The starting design is a nanobody that sits across helices, a strand and a loop of (3S)-malyl-CoA thioesterase from an unclassified Rhodococcus. All structures here are modelled, so every effect on binding is a prediction, not a measurement.

Target: MTEPRLVTTATGPCRTLESTVSEESIDVNGHMNARHYGLVIYDAHATFTDLIGLGDDYIERTQFGKVVVESHITYERELKLGEAICVDSWLLGVDDKRAHFFHELRSLTSGRRVAAGEQLDLHFNLTSRRAAPFPSDVSARLREISAAQCSAGMPSGSGRTPGIRI

Starting design: QVQLAETGGGLVQPGGARTLSCAASESLDSLNYMGWYRQAPGKPRELVAEISIYRVIKYGDSLKGRFTISRDNAANTVNLQMNNLAPEDTALYYCNAKRIVAYGKVDYWGQGTQVTVSS

Backbone model:
């Protein structure tokens, strides 16, 4: 059996969520609560991991999953009830057992970035309960995706560490 | 609105092969998933194969190995190669596409193309 060689053409980020700021996400000040920025980014992350082949089907087939080992969110602008929002997602890089993600939350209403989430996940054998390398075919695909997405450069603010400069 | 047009259905002998093709009205890169579902008379619609924008593939149960899904970005089509067809593969085959939108995913469906495997 001979499979044709697939060619990826997906460059830049992947749109992983579009939504509208709902009443349940608004705090007493009339703006989206910081907790809900995290929920939006979490939902986008789940979608993105499925798109790249690390979602529930992968877990069921292989008994490998992934766990968060580091994350942070930079909050840049407020969101109001009824604002249209989206998330764009990158796979910034992969090593033998970790994957590095960046999620950009934007207001479609204003056109501005309102938050950025960055996350490092560790590939994990659910049976042995230990970190495990990605299978070679999975690793190769993840590297191809990351290279294509980042071909024009890294998203603004990626690699940031919180801190104060003195 | 995404429009999907299936081709390639028809009558086939047992053990035969057939390729279904689905043309999309938008670039395949604007659609998060594309795939094929089928529905035999009196049965629920079931997944045959699905391929993500990153070419991650999922097959319906026991169809892997006989059926192969692929994307052709140049032709803007998603194709289903079906081999070793049997009468139980007789069904209406639907092209499906999914896009991320507010509050989840939206499914788009073609009109379907009939595949009939003679006995």

Numbering is sequential along each chain, not by an antibody scheme. In CDR1, Asn32 and Tyr33 hydrogen-bond to the target's Arg15 backbone and Asp50, respectively. In CDR2, Ser52 bonds to the target's Leu51 backbone, while Tyr54 lies among target Cys14, Phe48, Leu51, Ile52 and Ile145 and bonds to Gln149. CDR3 meets the target's Thr16, Glu18 and Thr47. Each design is compared with its parent, the best design so far.

What does isoleucine in place of the binder's Arg55 do?

Result: The modelled interaction gets stronger, and this design becomes the parent. Arginine lay against target Leu6 and Val7; after a shift in pose, isoleucine meets Pro4, Ile52, Gly53 and Arg141. An uncharged side chain probably suits these largely nonpolar surroundings.

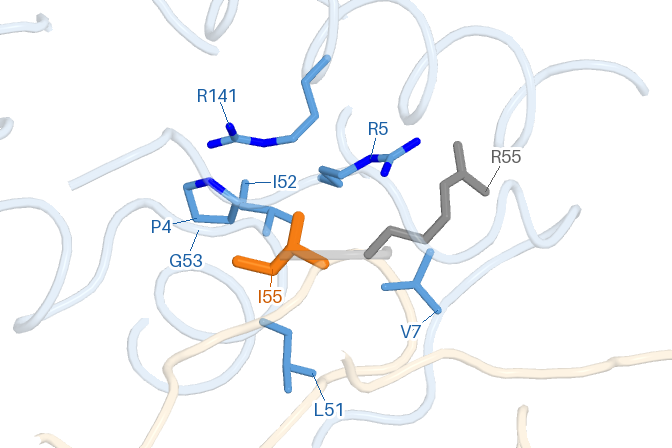
Isoleucine in place of Arg55 near target Pro4, Ile52 and Arg141, with the old side chain gray, the new one orange and target residues blue. Throughout, dashed lines are the polar contacts of just the one model drawn; the text follows the consensus of the predictions, so the two can differ.

What about arginine in place of both Ala102 and Tyr103 in CDR3?

Result: The pair outperforms in silico and is carried forward. Arg102 rests against target Glu18, losing alanine's backbone bond there, while Arg103 finds no lasting partner. The binder moves, letting its Asp29 and Ile53 hydrogen-bond to target Thr9 and Thr8, respectively. The gain may come from this repositioning, and neither arginine can be credited alone.

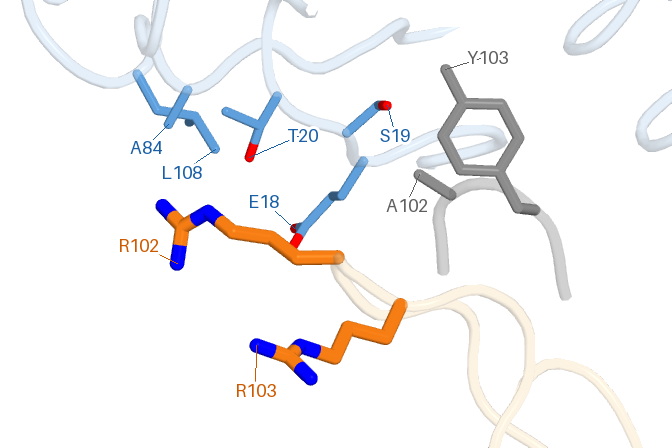
Arginines in place of Ala102 and Tyr103 near target Glu18 and Ser19, with the old binder laid onto the new pose.

How does leucine fare in place of the binder's Tyr54?

Result: The design is predicted to bind far more weakly. Leucine keeps target Phe48, Leu51 and Ile145 but loses Cys14, Ile52 and the hydrogen bond to Gln149, and the binder slips from Thr8 and Thr9. This pocket seems to need tyrosine's reach and hydroxyl as well as a nonpolar surface.

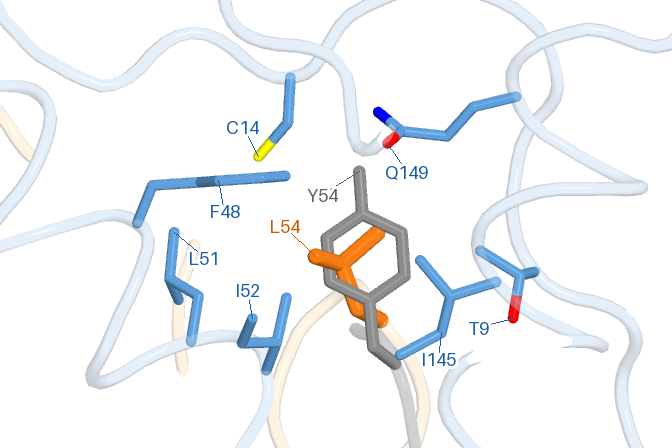
Leucine in place of Tyr54, with target Phe48, Leu51, Ile145 and Gln149.

What happens with histidine in place of Tyr54 and arginine in place of Val56 in CDR2?

Result: This design is far inferior by the score. It cannot be placed reliably, so its contacts are unknown. It gives up both the pocket-filling tyrosine and a valine that lay against target Ile52, Gly53 and Arg141.

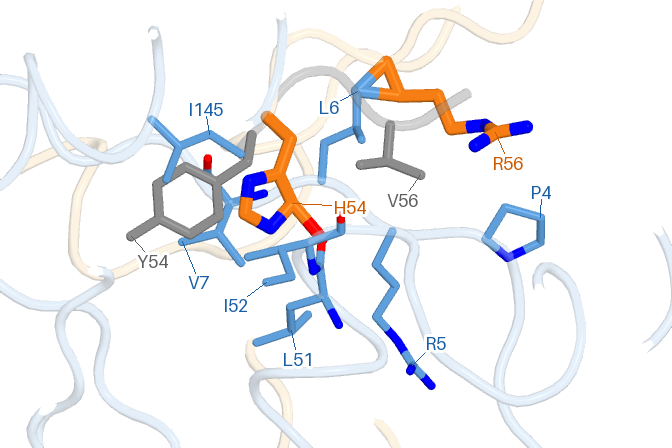
Histidine in place of Tyr54 and arginine in place of Val56, with target Val7, Leu51 and Ile52.

Does threonine in place of the binder's Gly104 matter?

Result: It is predicted to destabilize the complex greatly. Neither residue keeps in touch with the target, and the neighbors merely trade partners, gaining a salt bridge to target Asp43 and losing contact with Leu17. The contacts do not explain the drop; CDR3 may need glycine's backbone freedom.

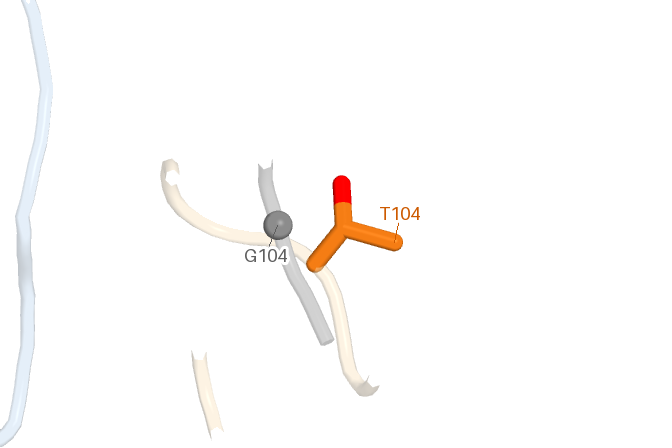
Threonine in place of Gly104, with no target residue close enough to draw.

What follows from histidine in place of the binder's Asn32, asparagine in place of Ser52 and valine in place of Ile100?

Result: The design is predicted to bind more tightly and becomes the parent. Where Asn32 only grazed the target, histidine bonds to the Arg15 backbone and leans on Leu51. Asn52 preserves serine's bond to the target's Leu51 backbone, and Val100 keeps target Thr16 while exchanging Leu17 for Thr47. The binder's Arg102 also regains the backbone bond with target Glu18. The substitutions share the credit.

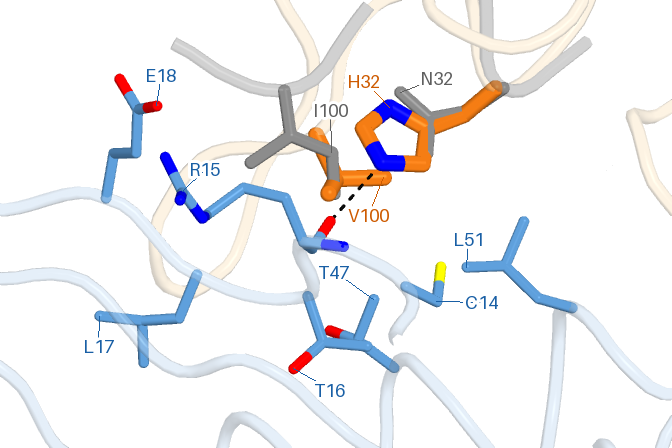
Valine in place of Ile100 and histidine in place of Asn32, with target Arg15, Thr16, Thr47 and Leu51.

How does the binder respond to threonine in place of Asp29, glutamine in place of Tyr54 and histidine in place of Val56?

Result: The modelled interaction gets much weaker. Thr29 loses the bond to target Thr9, Gln54 loses target Cys14, Phe48 and Gln149, and His56 keeps target Gly53 but not Arg141. Flexible, polar glutamine is probably a poor replacement for the ring, though all three may contribute.

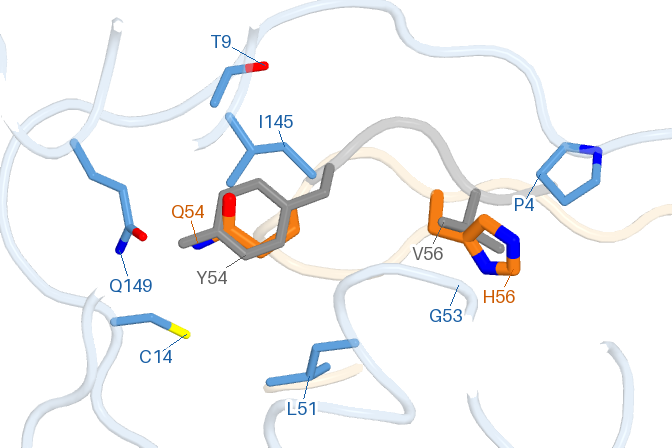
Glutamine in place of Tyr54 and histidine in place of Val56, with target Leu51, Gly53 and Ile145.

What is the effect of methionine in place of the binder's Tyr33 and serine in place of Arg102?

Result: The pair underperforms in silico. Methionine lacks the hydroxyl that bonded to target Asp50, and it leaves Leu51 too. Serine still touches target Leu17 and Asp43, but cannot make the parent's salt bridge to Asp43, and its backbone bond moves from Glu18 to Thr16. Either lost link to an aspartate could matter.

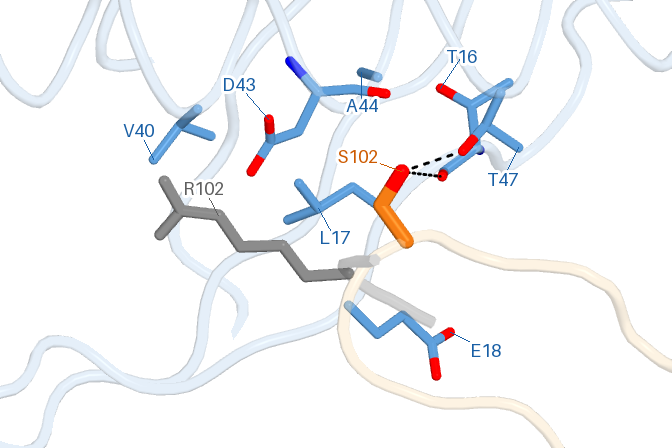
Serine in place of Arg102, with target Thr16, Leu17 and Asp43.

What about threonine in place of the binder's Tyr33, tryptophan in place of Tyr54 and leucine in place of Val56?

Result: Predicted binding is far weaker, and no dependable arrangement emerges. Threonine may be too short to reach target Asp50 and tryptophan too broad for the pocket, but the effects cannot be separated.

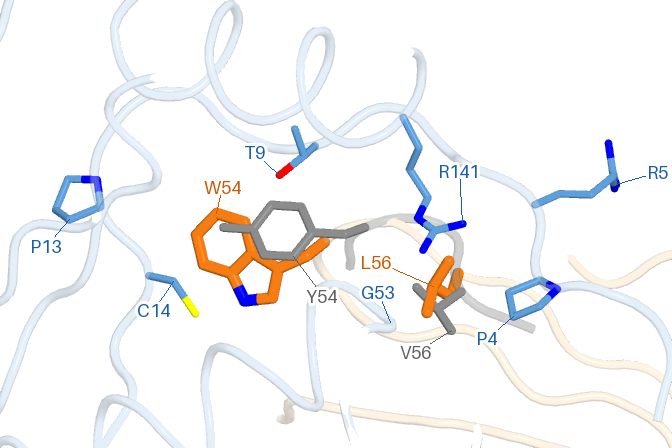
Tryptophan in place of Tyr54 and leucine in place of Val56, with target Cys14, Gly53 and Arg141.

What do tyrosine in place of the binder's Asp29 and histidine in place of Tyr54 do?

Result: By the score, this design is greatly inferior. The binder docks differently, with Tyr29 moving from target Thr9 and Ala10 to Arg15 and Glu18. His54 leaves most of the pocket and bonds to target Thr9, Ala10 and Pro13, which apparently cannot make up for the lost burial.

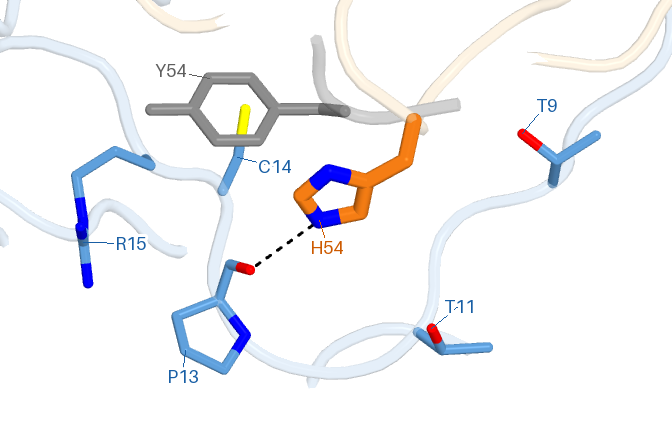
Histidine in place of Tyr54 near target Thr9, Pro13 and Cys14, with the old binder laid onto the new pose.

How does arginine fare in place of the binder's Tyr54?

Result: This single substitution is predicted to destabilize the complex severely, and the binder's position becomes uncertain. Arginine is long and donates hydrogen bonds, but burying its charge beside target Phe48, Leu51 and Ile145 would likely be costly.

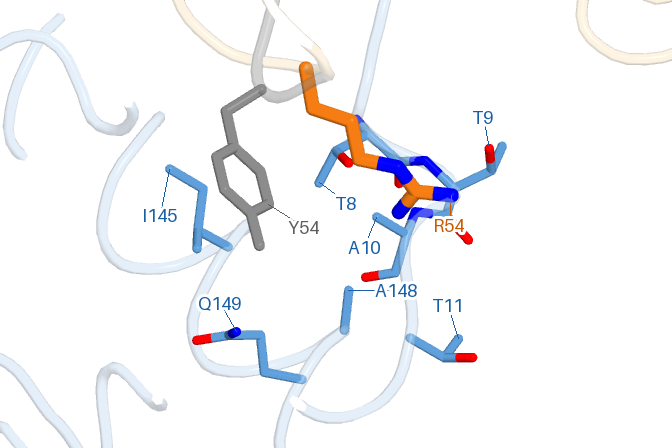
Arginine in place of Tyr54 near target Thr9, Ile145 and Gln149, with the variant laid onto the parent's pose.

What comes of asparagine in place of the binder's Asp29, with leucine in place of both Tyr54 and Ile57?

Result: The design underperforms badly in silico. Asn29 lets go of target Thr9 and Ala10, and Leu54 loses target Ile52, Ile145 and Gln149. Leu57 newly reaches target Val7, evidently too little to compensate. Leucine at 54 was already costly on its own.

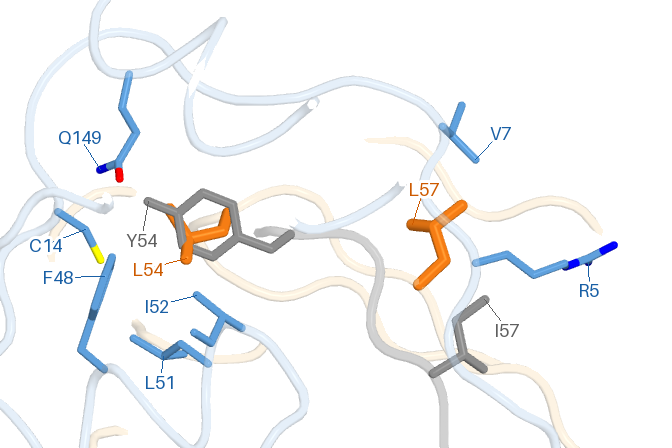
Leucines in place of Tyr54 and Ile57, with target Val7, Phe48 and Leu51.

What happens with histidine in place of Tyr54 and threonine in place of Val56 in CDR2?

Result: The modelled interaction gets far weaker, with no trustworthy placement to inspect. Threonine nearly matches valine in shape, so suspicion falls on the smaller, more polar ring at 54, although histidine is never tested alone.

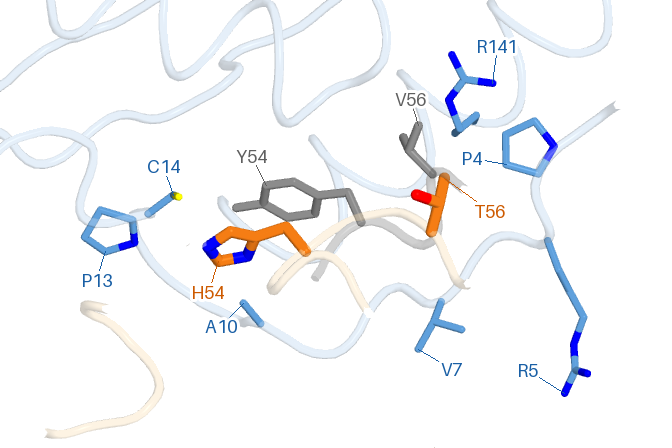
Histidine in place of Tyr54 and threonine in place of Val56, with target Val7, Cys14 and Arg141.

What does threonine in place of the binder's Asp29 do by itself?

Result: The design is predicted to bind more weakly. Threonine loses the hydrogen bond to target Thr9 and only brushes Ala10. The binder's Ile53 and Asn73 also lose their bonds to target Thr8 and Thr9, suggesting that aspartate helps hold this whole loop.

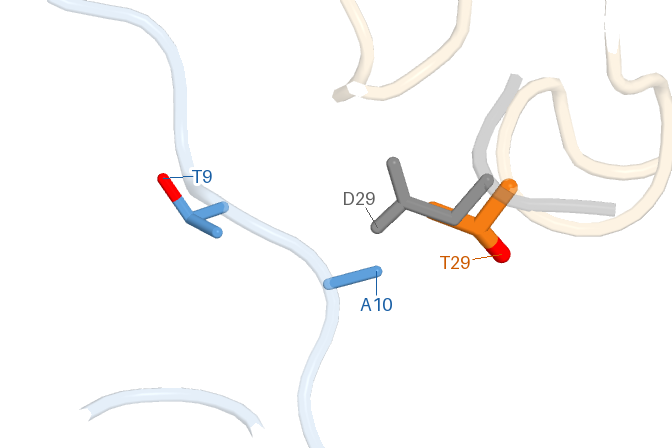
Threonine in place of Asp29, with target Thr9 and Ala10.

How does glutamate fare in place of the binder's Asn52?

Result: It is far inferior by the score, and the complex cannot be modelled with confidence. Serine and asparagine can both donate a hydrogen bond to the target's Leu51 backbone. Glutamate cannot, and its charge may also be repelled by target Asp50.

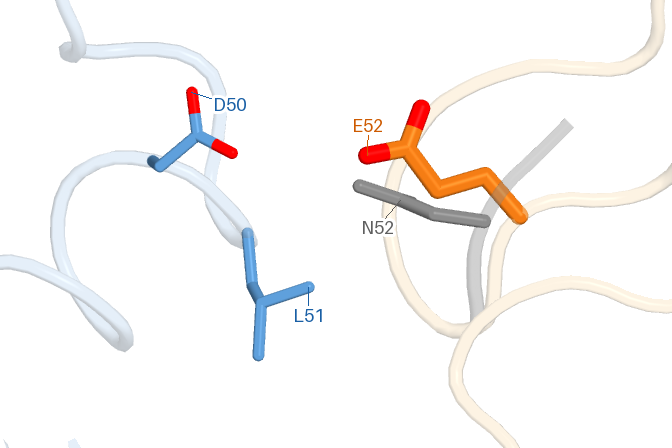
Glutamate in place of Asn52, with target Asp50 and Leu51.

What follows from methionine in place of the binder's Tyr33, threonine in place of Ile53 and lysine in place of Arg102?

Result: Together they are predicted to destabilize the complex greatly. Met33 again loses target Asp50 and Leu51, and Thr53 loses the backbone bond to target Thr8. Lys102 merely skims target Ser19, so positive charge does not guarantee the Asp43 salt bridge. The binder shifts, and no single substitution can be blamed.

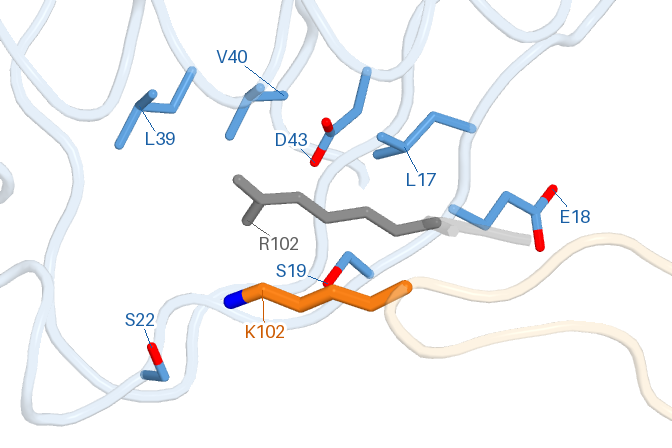
Lysine in place of Arg102, with target Ser19, Val40 and Asp43.

The best design carries His32, Asn52, Ile55, Val100, Arg102 and Arg103. It far outperforms the starting design in silico, and its interface is modelled with confidence.

Final design: QVQLAETGGGLVQPGGARTLSCAASESLDSLHYMGWYRQAPGKPRELVAEINIYIVIKYGDSLKGRFTISRDNAANTVNLQMNNLAPEDTALYYCNAKRVVRRGKVDYWGQGTQVTVSS

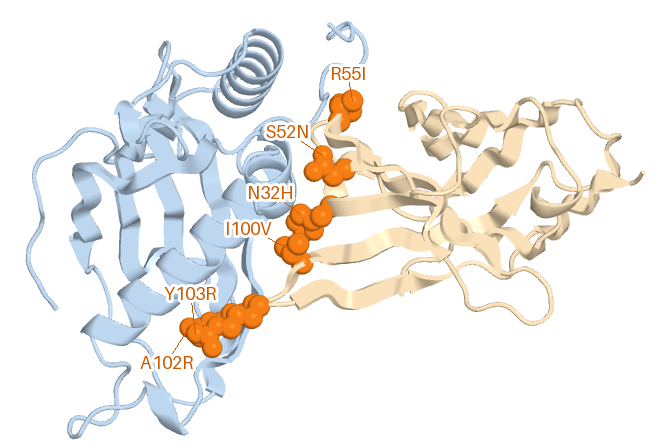
The whole final complex, with the target pale blue, the binder pale orange and side chains that differ from the start as orange spheres.

Above all, the predictions favor tyrosine at binder position 54, filling the target's pocket of Cys14, Phe48, Leu51, Ile52 and Ile145 and bonding to Gln149. Every design that replaces it fares far worse. Nearby, they favor nonpolar side chains: Ile55 against target Leu6 to Thr8, Val56 against target Gly53 and Arg141, and Val100 against target Thr16 and Thr47.

Around this core, they favor well-placed polar partners: Asp29 for target Thr9, His32 for the target's Arg15 backbone, Tyr33 for target Asp50, and a small, neutral hydrogen-bond donor at 52 for the target's Leu51 backbone. Arginines at 102 and 103 pair with target Asp43, and Lys58 with target Asp57. The predictions argue against acid at 52, giving up aspartate at 29, and threonine in place of Gly104, even though that glycine makes no lasting contact.